Scientist: The target is a BrnT family toxin from Paenibacillus: MSLFIWDEENIQHIARHHVEPFEAEDALMDPQHIKFSAHSGNMGVIGSTEDGRRLVVIYVKKIMGKIRVITARDTTESETRIYKRRNR

The starting design is a 76-residue minibinder: SNKEEAFKVYYALQKKAKPPFRETFDAIPKNDGPDSPAMEEYYKAYTEQHKIMNAAYEEALAELRKEAKKAGKPTN

In silico complex, binder last:
């Protein structure tokens, strides 16, 4: 039973933003992440990798609590400020 | 929960795998497009690593649930 769902499509999609799956997983598991609702049942986080790279990760919850990442990209300046304010 | 504890095994393996996978990812030529041979090799390698991490999670979860059942604790 997998906690994350990775396939060729979503791995290649986030690679366009120079994000690898490990980084998206880091951001999702960041204890300080900021969760938000996206449209149509999608979820999002602003989270940090262990190296301090701040990402927005959009995902959908699947059956049995599995998470499929839809996209992941670097935060904008305003999203970075949101993360920093909520966490210091 | 047992799932949360088992995930620590997944995460530990992930942390060990990150540096060599990052080096491979960074070496992929950016101008080759999404179907490049280098990107395909990366995808295949990541898929295998992900299978390894999932298998370790499943083994840890099964052992934790077995121990919880013996102790009369929740197995979730």
């Amino acid at each position: 039973m997998s906690l994350f769902i990775w396939d060729e499509e979503n791995i290649q999609h986030i690679a366009r933003h120079h994000v690898e799956p490990f980084e998206a997983e880091d951001a999702l598991m960041d204890p300080q992440h900021i969760k938000f609702s996206a449209h149509s049942g999608n979820m999002g986080v602003i989270g940090s990798t262990e190296d301090g790279r701040r990402l927005v990760v959009i995902y959908v919850k699947k059956i049995m609590g599995k998470i499929r990442v839809i996209t992941a990209r670097d935060t904008t300046e305003s999203e970075t400020r949101i993360y920093k304010r909520r966490n210091r | 929960s047992n799932k949360e504890e088992a995930f620590k095994v997944y995460y530990a393996l992930q942390k060990k795998a990150k540096p060599p996978f990052r080096e491979t990812f960074d070496a992929i030529p950016k101008n080759d497009g999404p179907d490049s041979p280098a990107m395909e090799e990366y995808y295949k390698a990541y898929t295998e690593q992900h299978k390894i991490m999932n298998a370790a999670y499943e083994e840890a979860l099964a052992e934790l649930r077995k121990e919880a059942k013996k102790a009369g604790k929740p197995t979730n």

Where do they meet?

Colleague: Two binder helices and their connecting loop cover a largely helical site. There the target offers nonpolar side chains, including Phe4, Trp6, Ile11, Phe22 and Met29, among acidic ones such as Glu20, Glu23 and Glu25. All structures and binding changes here are computed, with no measurement to confirm them.

Scientist: What happens on changing the binder's phenylalanine 25 to glutamate?

Colleague: The modelled interaction gets much weaker. Phe25, in the first helix, rests against the target's Ala15, His18, Val19 and Glu20, whereas the mutant cannot be placed reliably. Glutamate probably gives up nonpolar coverage while bringing a like charge toward Glu20. The starting design remains the baseline.

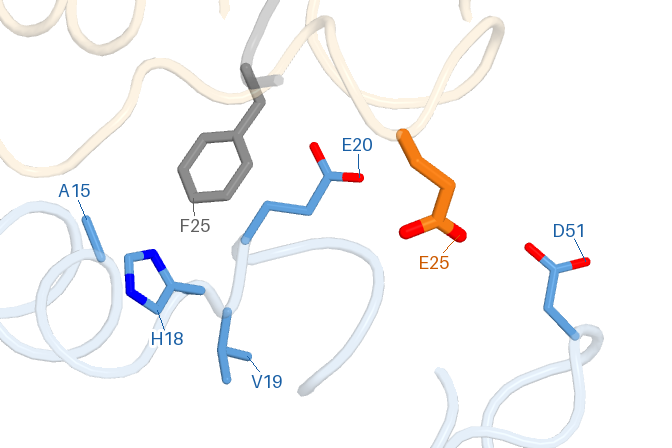
Phenylalanine 25 (gray) to glutamate (orange), overlaid on the earlier pose, with target Ala15, His18, Val19 and Glu20 in blue. Each close-up shows one of several predicted models, with close polar atoms joined by dashes; the text goes by what most predictions agree on, which may be fewer bonds.

Scientist: And lysine 18 to methionine, in the same helix?

Colleague: Predicted binding is about unchanged, so lysine stays. Methionine keeps the contact with target Phe22 but loses the salt bridges to Asp26 and Glu50. The binder's Lys15 picks up a bridge to Asp26, which may compensate.

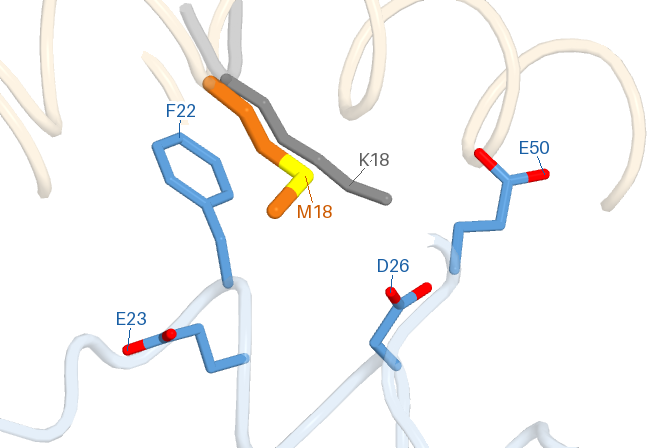
Lysine 18 to methionine, with target Phe22, Glu23, Asp26 and Glu50.

Scientist: What about phenylalanine 21 to tyrosine?

Colleague: That is expected to reduce affinity, and it isn't kept. Binder Phe21 lies against target Phe22, while tyrosine only grazes target Glu20. The binder's Ala17 and Tyr46 also lose Phe22, despite new contacts elsewhere. The added hydroxyl may disturb the nonpolar cluster around that ring.

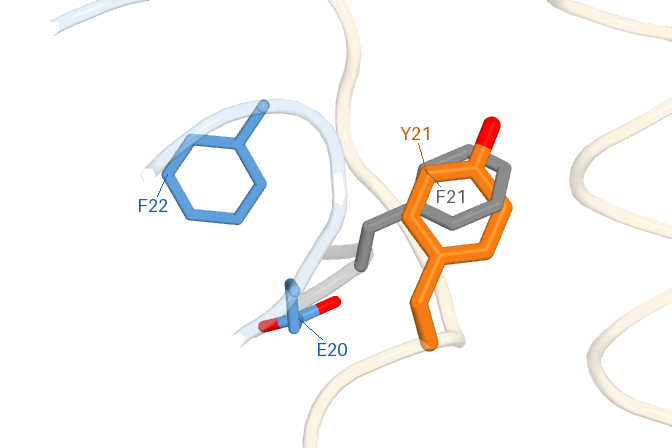
Phenylalanine 21 to tyrosine, with target Glu20 and Phe22.

Scientist: In the second helix, how does tyrosine 42 to glycine fare?

Colleague: This mutant is expected to be a far weaker binder. Tyr42 donates a hydrogen bond to target Glu20, and with glycine no dependable bound arrangement emerges. Glycine cannot supply that side-chain bond, and its flexibility may also loosen the helix. Tyrosine stays.

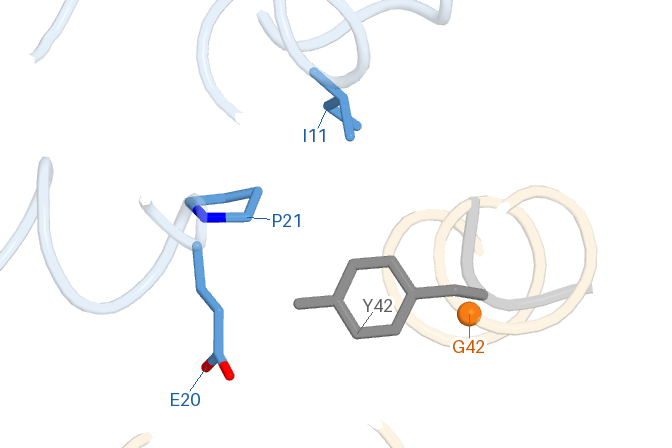
Tyrosine 42 to glycine, with target Ile11, Glu20 and Pro21.

Scientist: What does arginine 22 to valine do?

Colleague: It is predicted to impair binding severely, so the baseline holds. From the first helix, Arg22 forms salt bridges with target Glu20 and Glu23, although it also sits near the target's Arg53. The mutant's placement is uncertain. Pairing with the acids, which valine cannot do, seems to outweigh any repulsion from Arg53.

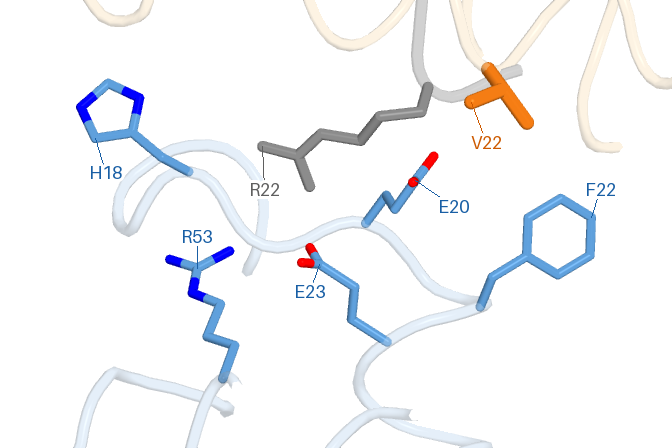
Arginine 22 to valine, overlaid on the earlier pose, with target Glu20, Glu23 and Arg53.

Scientist: And tyrosine 46 to glutamate?

Colleague: The modelled interaction gets far weaker, and the replacement is dropped. Tyr46 reaches from the second helix to the target's Trp6, Ile11, Pro21 and Phe22, and hydrogen-bonds to its Glu25. The mutant yields no trustworthy complex. A carboxylate is probably costly to bury in this nonpolar patch, especially beside another acid.

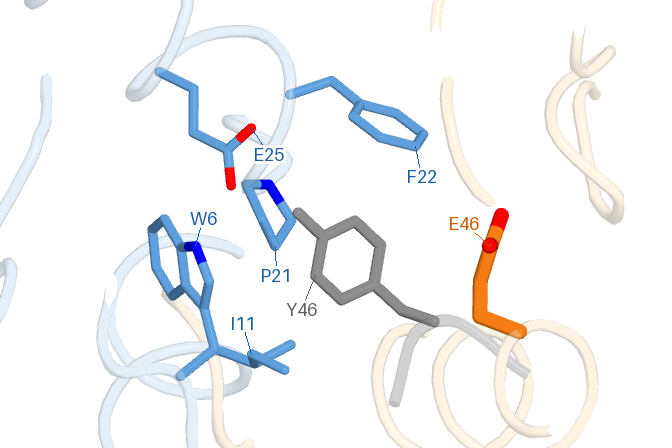
Tyrosine 46 to glutamate, overlaid on the earlier pose, with target Trp6, Ile11, Pro21, Phe22 and Glu25.

Scientist: How about tyrosine 11 to leucine?

Colleague: That is expected to enhance affinity. In the first helix, Tyr11 only brushes the target's Asp26 and Glu50, whereas leucine settles against its Met29. A compact aliphatic side chain appears to suit that nonpolar neighbor better than the long aromatic one. Leu11 enters the baseline.

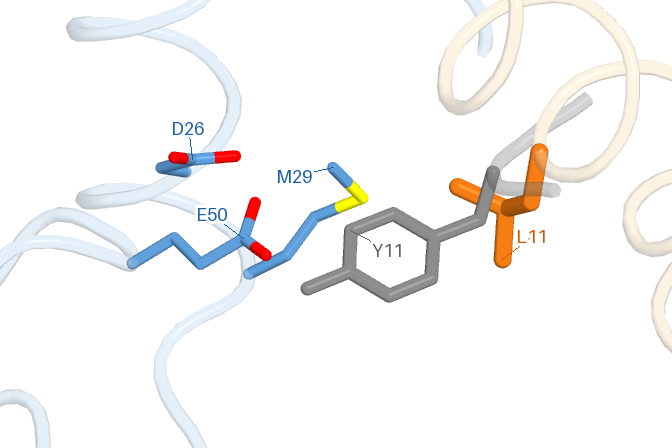
Tyrosine 11 to leucine, with target Asp26, Met29 and Glu50.

Scientist: One turn away, what about phenylalanine 7 to glutamine?

Colleague: Expected affinity hardly moves, and Phe7 is retained. Its ring lies against target Leu3 and Met29, while glutamine makes only glancing contact with Met29. The packing at this position apparently contributes little overall.

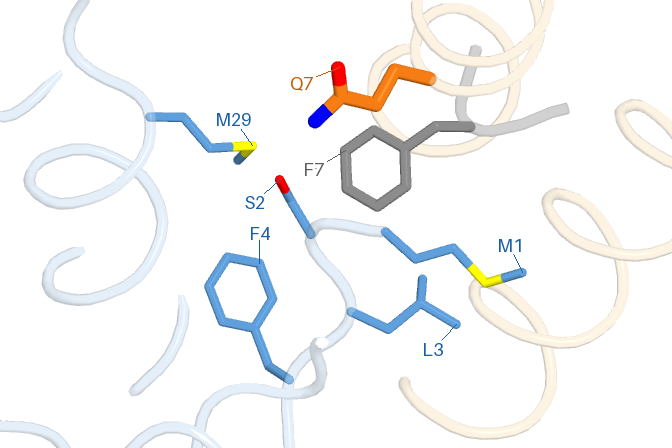
Phenylalanine 7 to glutamine, with target Leu3, Phe4 and Met29.

Scientist: What follows from histidine 50 to valine?

Colleague: The mutant is expected to be a weaker binder, so histidine stays. Both side chains meet target Trp6 from the second helix, but in this baseline His50 also hydrogen-bonds to the backbone of target Phe4. Valine's side chain has no polar atom to offer, which plausibly explains the difference.

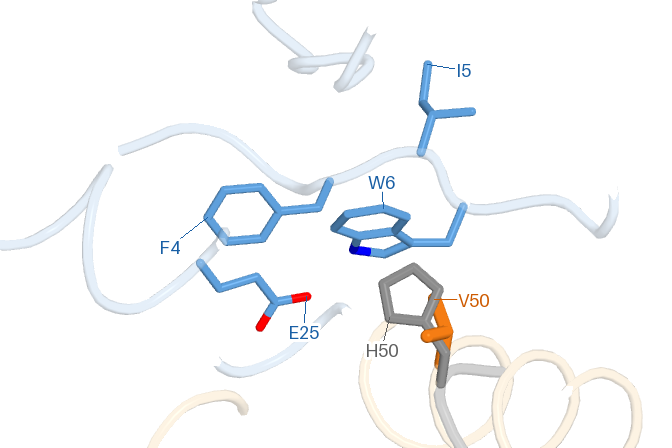
Histidine 50 to valine, with target Phe4, Ile5, Trp6 and Glu25.

Scientist: And tyrosine 42 to arginine?

Colleague: It is expected to reduce affinity sharply and is set aside. Tyr42 bonds to target Glu20 and now also leans on Pro21. Arginine finds no lasting partner, and binder Tyr43 loses its hydrogen bond to target Glu8. Taken with glycine, this suggests that the position needs a well-placed ring and hydroxyl, for which an opposite charge near Glu20 is no substitute.

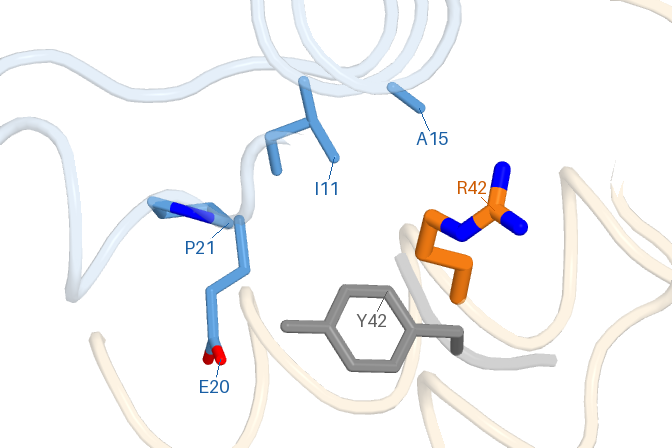
Tyrosine 42 to arginine, with target Ile11, Ala15, Glu20 and Pro21.

Scientist: How does phenylalanine 25 to asparagine compare with the baseline?

Colleague: The modelled interaction gets much weaker, and Phe25 remains. The ring spanning target Ala15, His18, Val19 and Glu20 is gone, and the mutant has no reliable docking position. Since asparagine is neutral, the likely problem it shares with glutamate is the loss of a broad nonpolar surface.

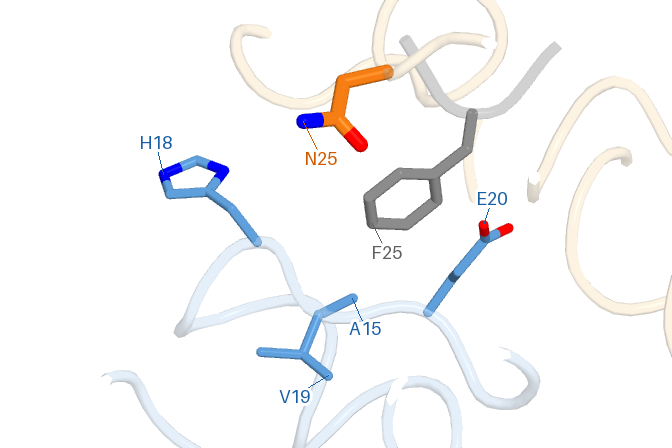
Phenylalanine 25 to asparagine, overlaid on the earlier pose, with target Ala15, His18, Val19 and Glu20.

Scientist: What about tyrosine 10 to phenylalanine, in the first helix?

Colleague: This is predicted to impair binding greatly, so it isn't adopted. The ring still meets target Phe4, but the hydrogen bond to target Glu25 disappears. Farther off, the binder's Pro34, Met39 and Tyr43 lose interactions with target Gln12, Ala15 and Glu8, respectively. The hydroxyl may help set how the whole binder sits.

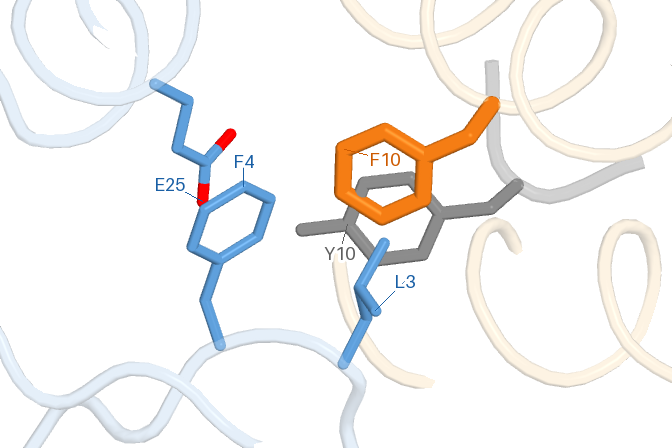
Tyrosine 10 to phenylalanine, with target Leu3, Phe4 and Glu25.

Scientist: And tyrosine 57 to leucine?

Colleague: That mutant is expected to be a much weaker binder, leaving the baseline as it is. Tyr57, late in the second helix, only skims target Met1, yet with leucine the complex becomes uncertain. The contacts don't explain so large an effect.

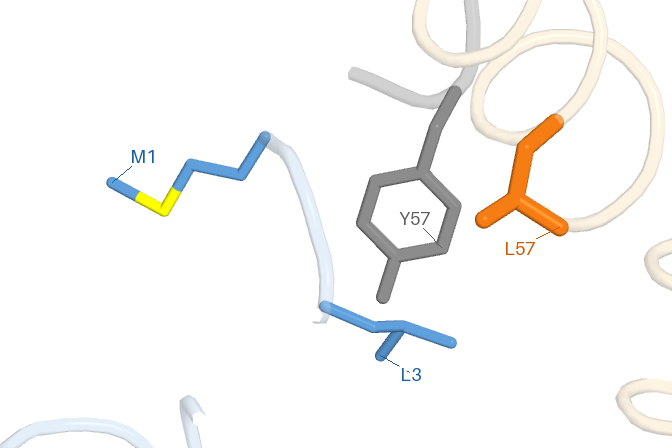
Tyrosine 57 to leucine, with target Met1 and Leu3.

Scientist: What does proline 29 to isoleucine do?

Colleague: The modelled interaction gets stronger. Pro29, near the end of the first helix, has no persistent target contact, while isoleucine reaches target His18. In the binder's loop, Pro34 gains contact with target Ala15, and Asp35 forms a salt bridge with target Arg16. Both direct packing and a shifted loop may contribute. Ile29 joins Leu11 in the baseline.

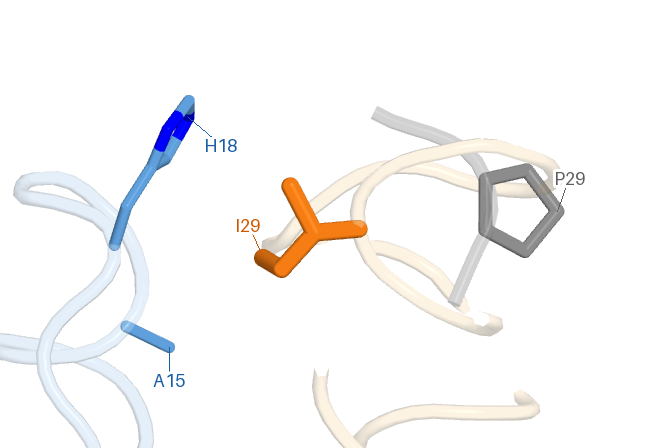
Proline 29 to isoleucine, with the old binder overlaid on the new pose, beside target Ala15 and His18.

Scientist: How about methionine 53 to isoleucine?

Colleague: It is expected to reduce affinity greatly, so methionine is kept. Met53 extends from the second helix to target Phe22, whereas isoleucine holds no stable contact. Binder Tyr57 also loses target Met1, though binder Tyr10 gains target Leu3. Isoleucine is nonpolar too, but it branches close to the backbone and probably lacks the reach.

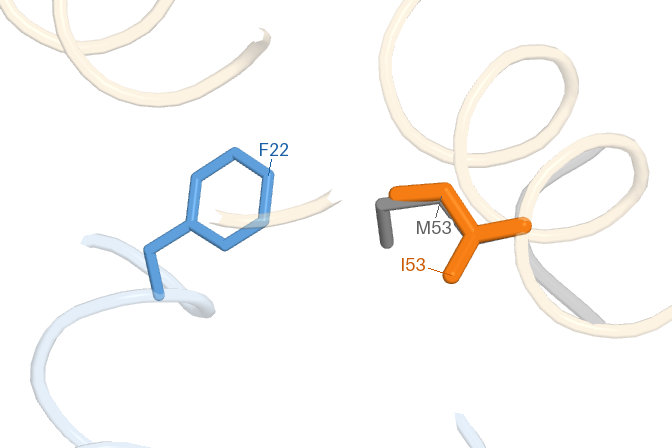
Methionine 53 to isoleucine, with target Phe22.

Scientist: And isoleucine 29 to alanine?

Colleague: The replacement is predicted to impair binding, and Ile29 stays. Alanine scarcely reaches target His18, which isoleucine covers. The binder's Pro34 and Asp35 gain packing against target His18 and Arg16, respectively, apparently without making up the loss. This suggests that isoleucine's bulk matters beyond simply removing proline.

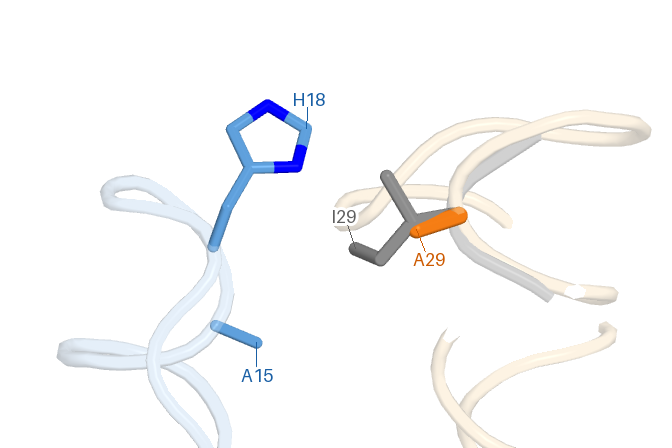
Isoleucine 29 to alanine, with target Ala15 and His18.

Scientist: What happens with tyrosine 46 to methionine?

Colleague: It is predicted to improve binding, and Met46 is carried forward. Methionine keeps the target's Ile11, Pro21 and Phe22 while giving up Trp6 and the hydrogen bond to Glu25. Binder His50 now bonds to that glutamate and packs against it and Phe22. Meanwhile, the binder's Tyr42, His50 and Tyr57 lose touch with target Pro21, Phe4 and Met1, respectively. Unlike glutamate, methionine keeps the patch nonpolar, and its slimmer shape may let His50 move in.

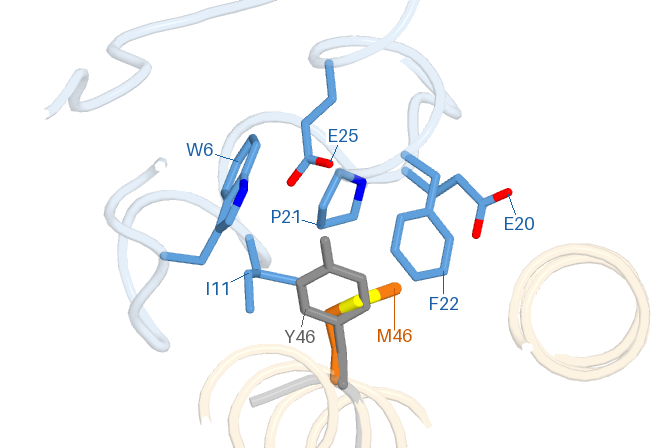
Tyrosine 46 to methionine, with target Trp6, Ile11, Pro21, Phe22 and Glu25.

Scientist: And glutamate 40 to lysine?

Colleague: The modelled interaction stays about the same, so Glu40 remains. Neither side chain at this second-helix position keeps contact with the target, which probably explains why reversing the charge matters so little.

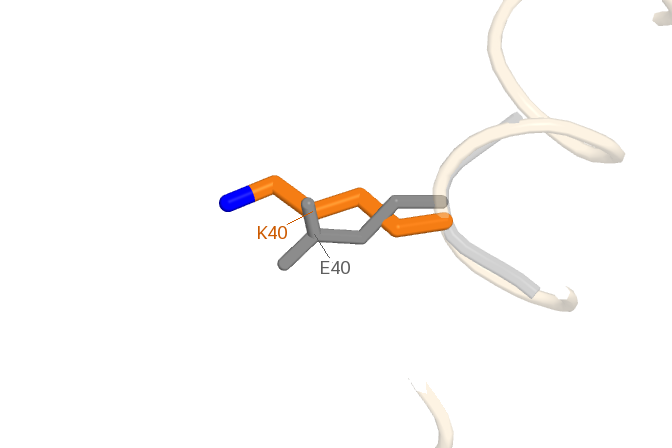
Glutamate 40 to lysine, with no target residue near enough to draw.

Scientist: Which design comes out best overall?

Colleague: The one combining tyrosine 11 to leucine, proline 29 to isoleucine and tyrosine 46 to methionine. It is expected to be a far stronger binder than the start, and its interface is predicted with confidence.

Its sequence is: SNKEEAFKVYLALQKKAKPPFRETFDAIIKNDGPDSPAMEEYYKAMTEQHKIMNAAYEEALAELRKEAKKAGKPTN

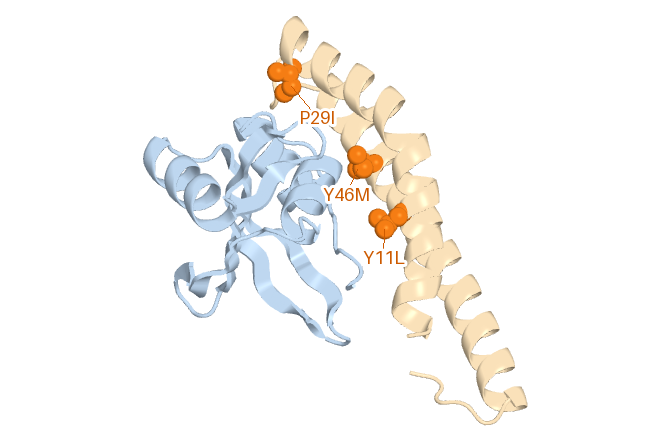
The final complex, with the target pale blue, the binder pale orange and the side chains that differ from the start as orange spheres.

Scientist: So what does this target want from a binder?

Colleague: The predictions favor a nonpolar enclosure for target Phe22, built from the binder's Phe21 and flexible methionines at 46 and 53. They also favor a broad ring at binder position 25 and a sizeable aliphatic side chain at 29, both against target His18, with leucine at 11 against target Met29.

Around that packing, they favor well-placed partners for the target's acids: binder Tyr10 and His50 for Glu25, binder Tyr42 for Glu20, and binder Arg22 for Glu23 and nearby carboxylates. The binder's Tyr57, which ends up against target Leu3, is worth keeping although its role is unclear. Binder positions 7, 18 and 40 tolerate the replacements tried.

As for what to avoid on the binder, the predictions argue against glutamate at 25 or 46, a small polar residue at 25, and the shorter side chains tried at 22, 29, 50 and 53. They also disfavor trading Tyr42 for glycine or arginine. Hydroxyls need judging by their surroundings: the modelled interface favors one at position 10, where it meets target Glu25, and none at position 21, where the ring lies against target Phe22.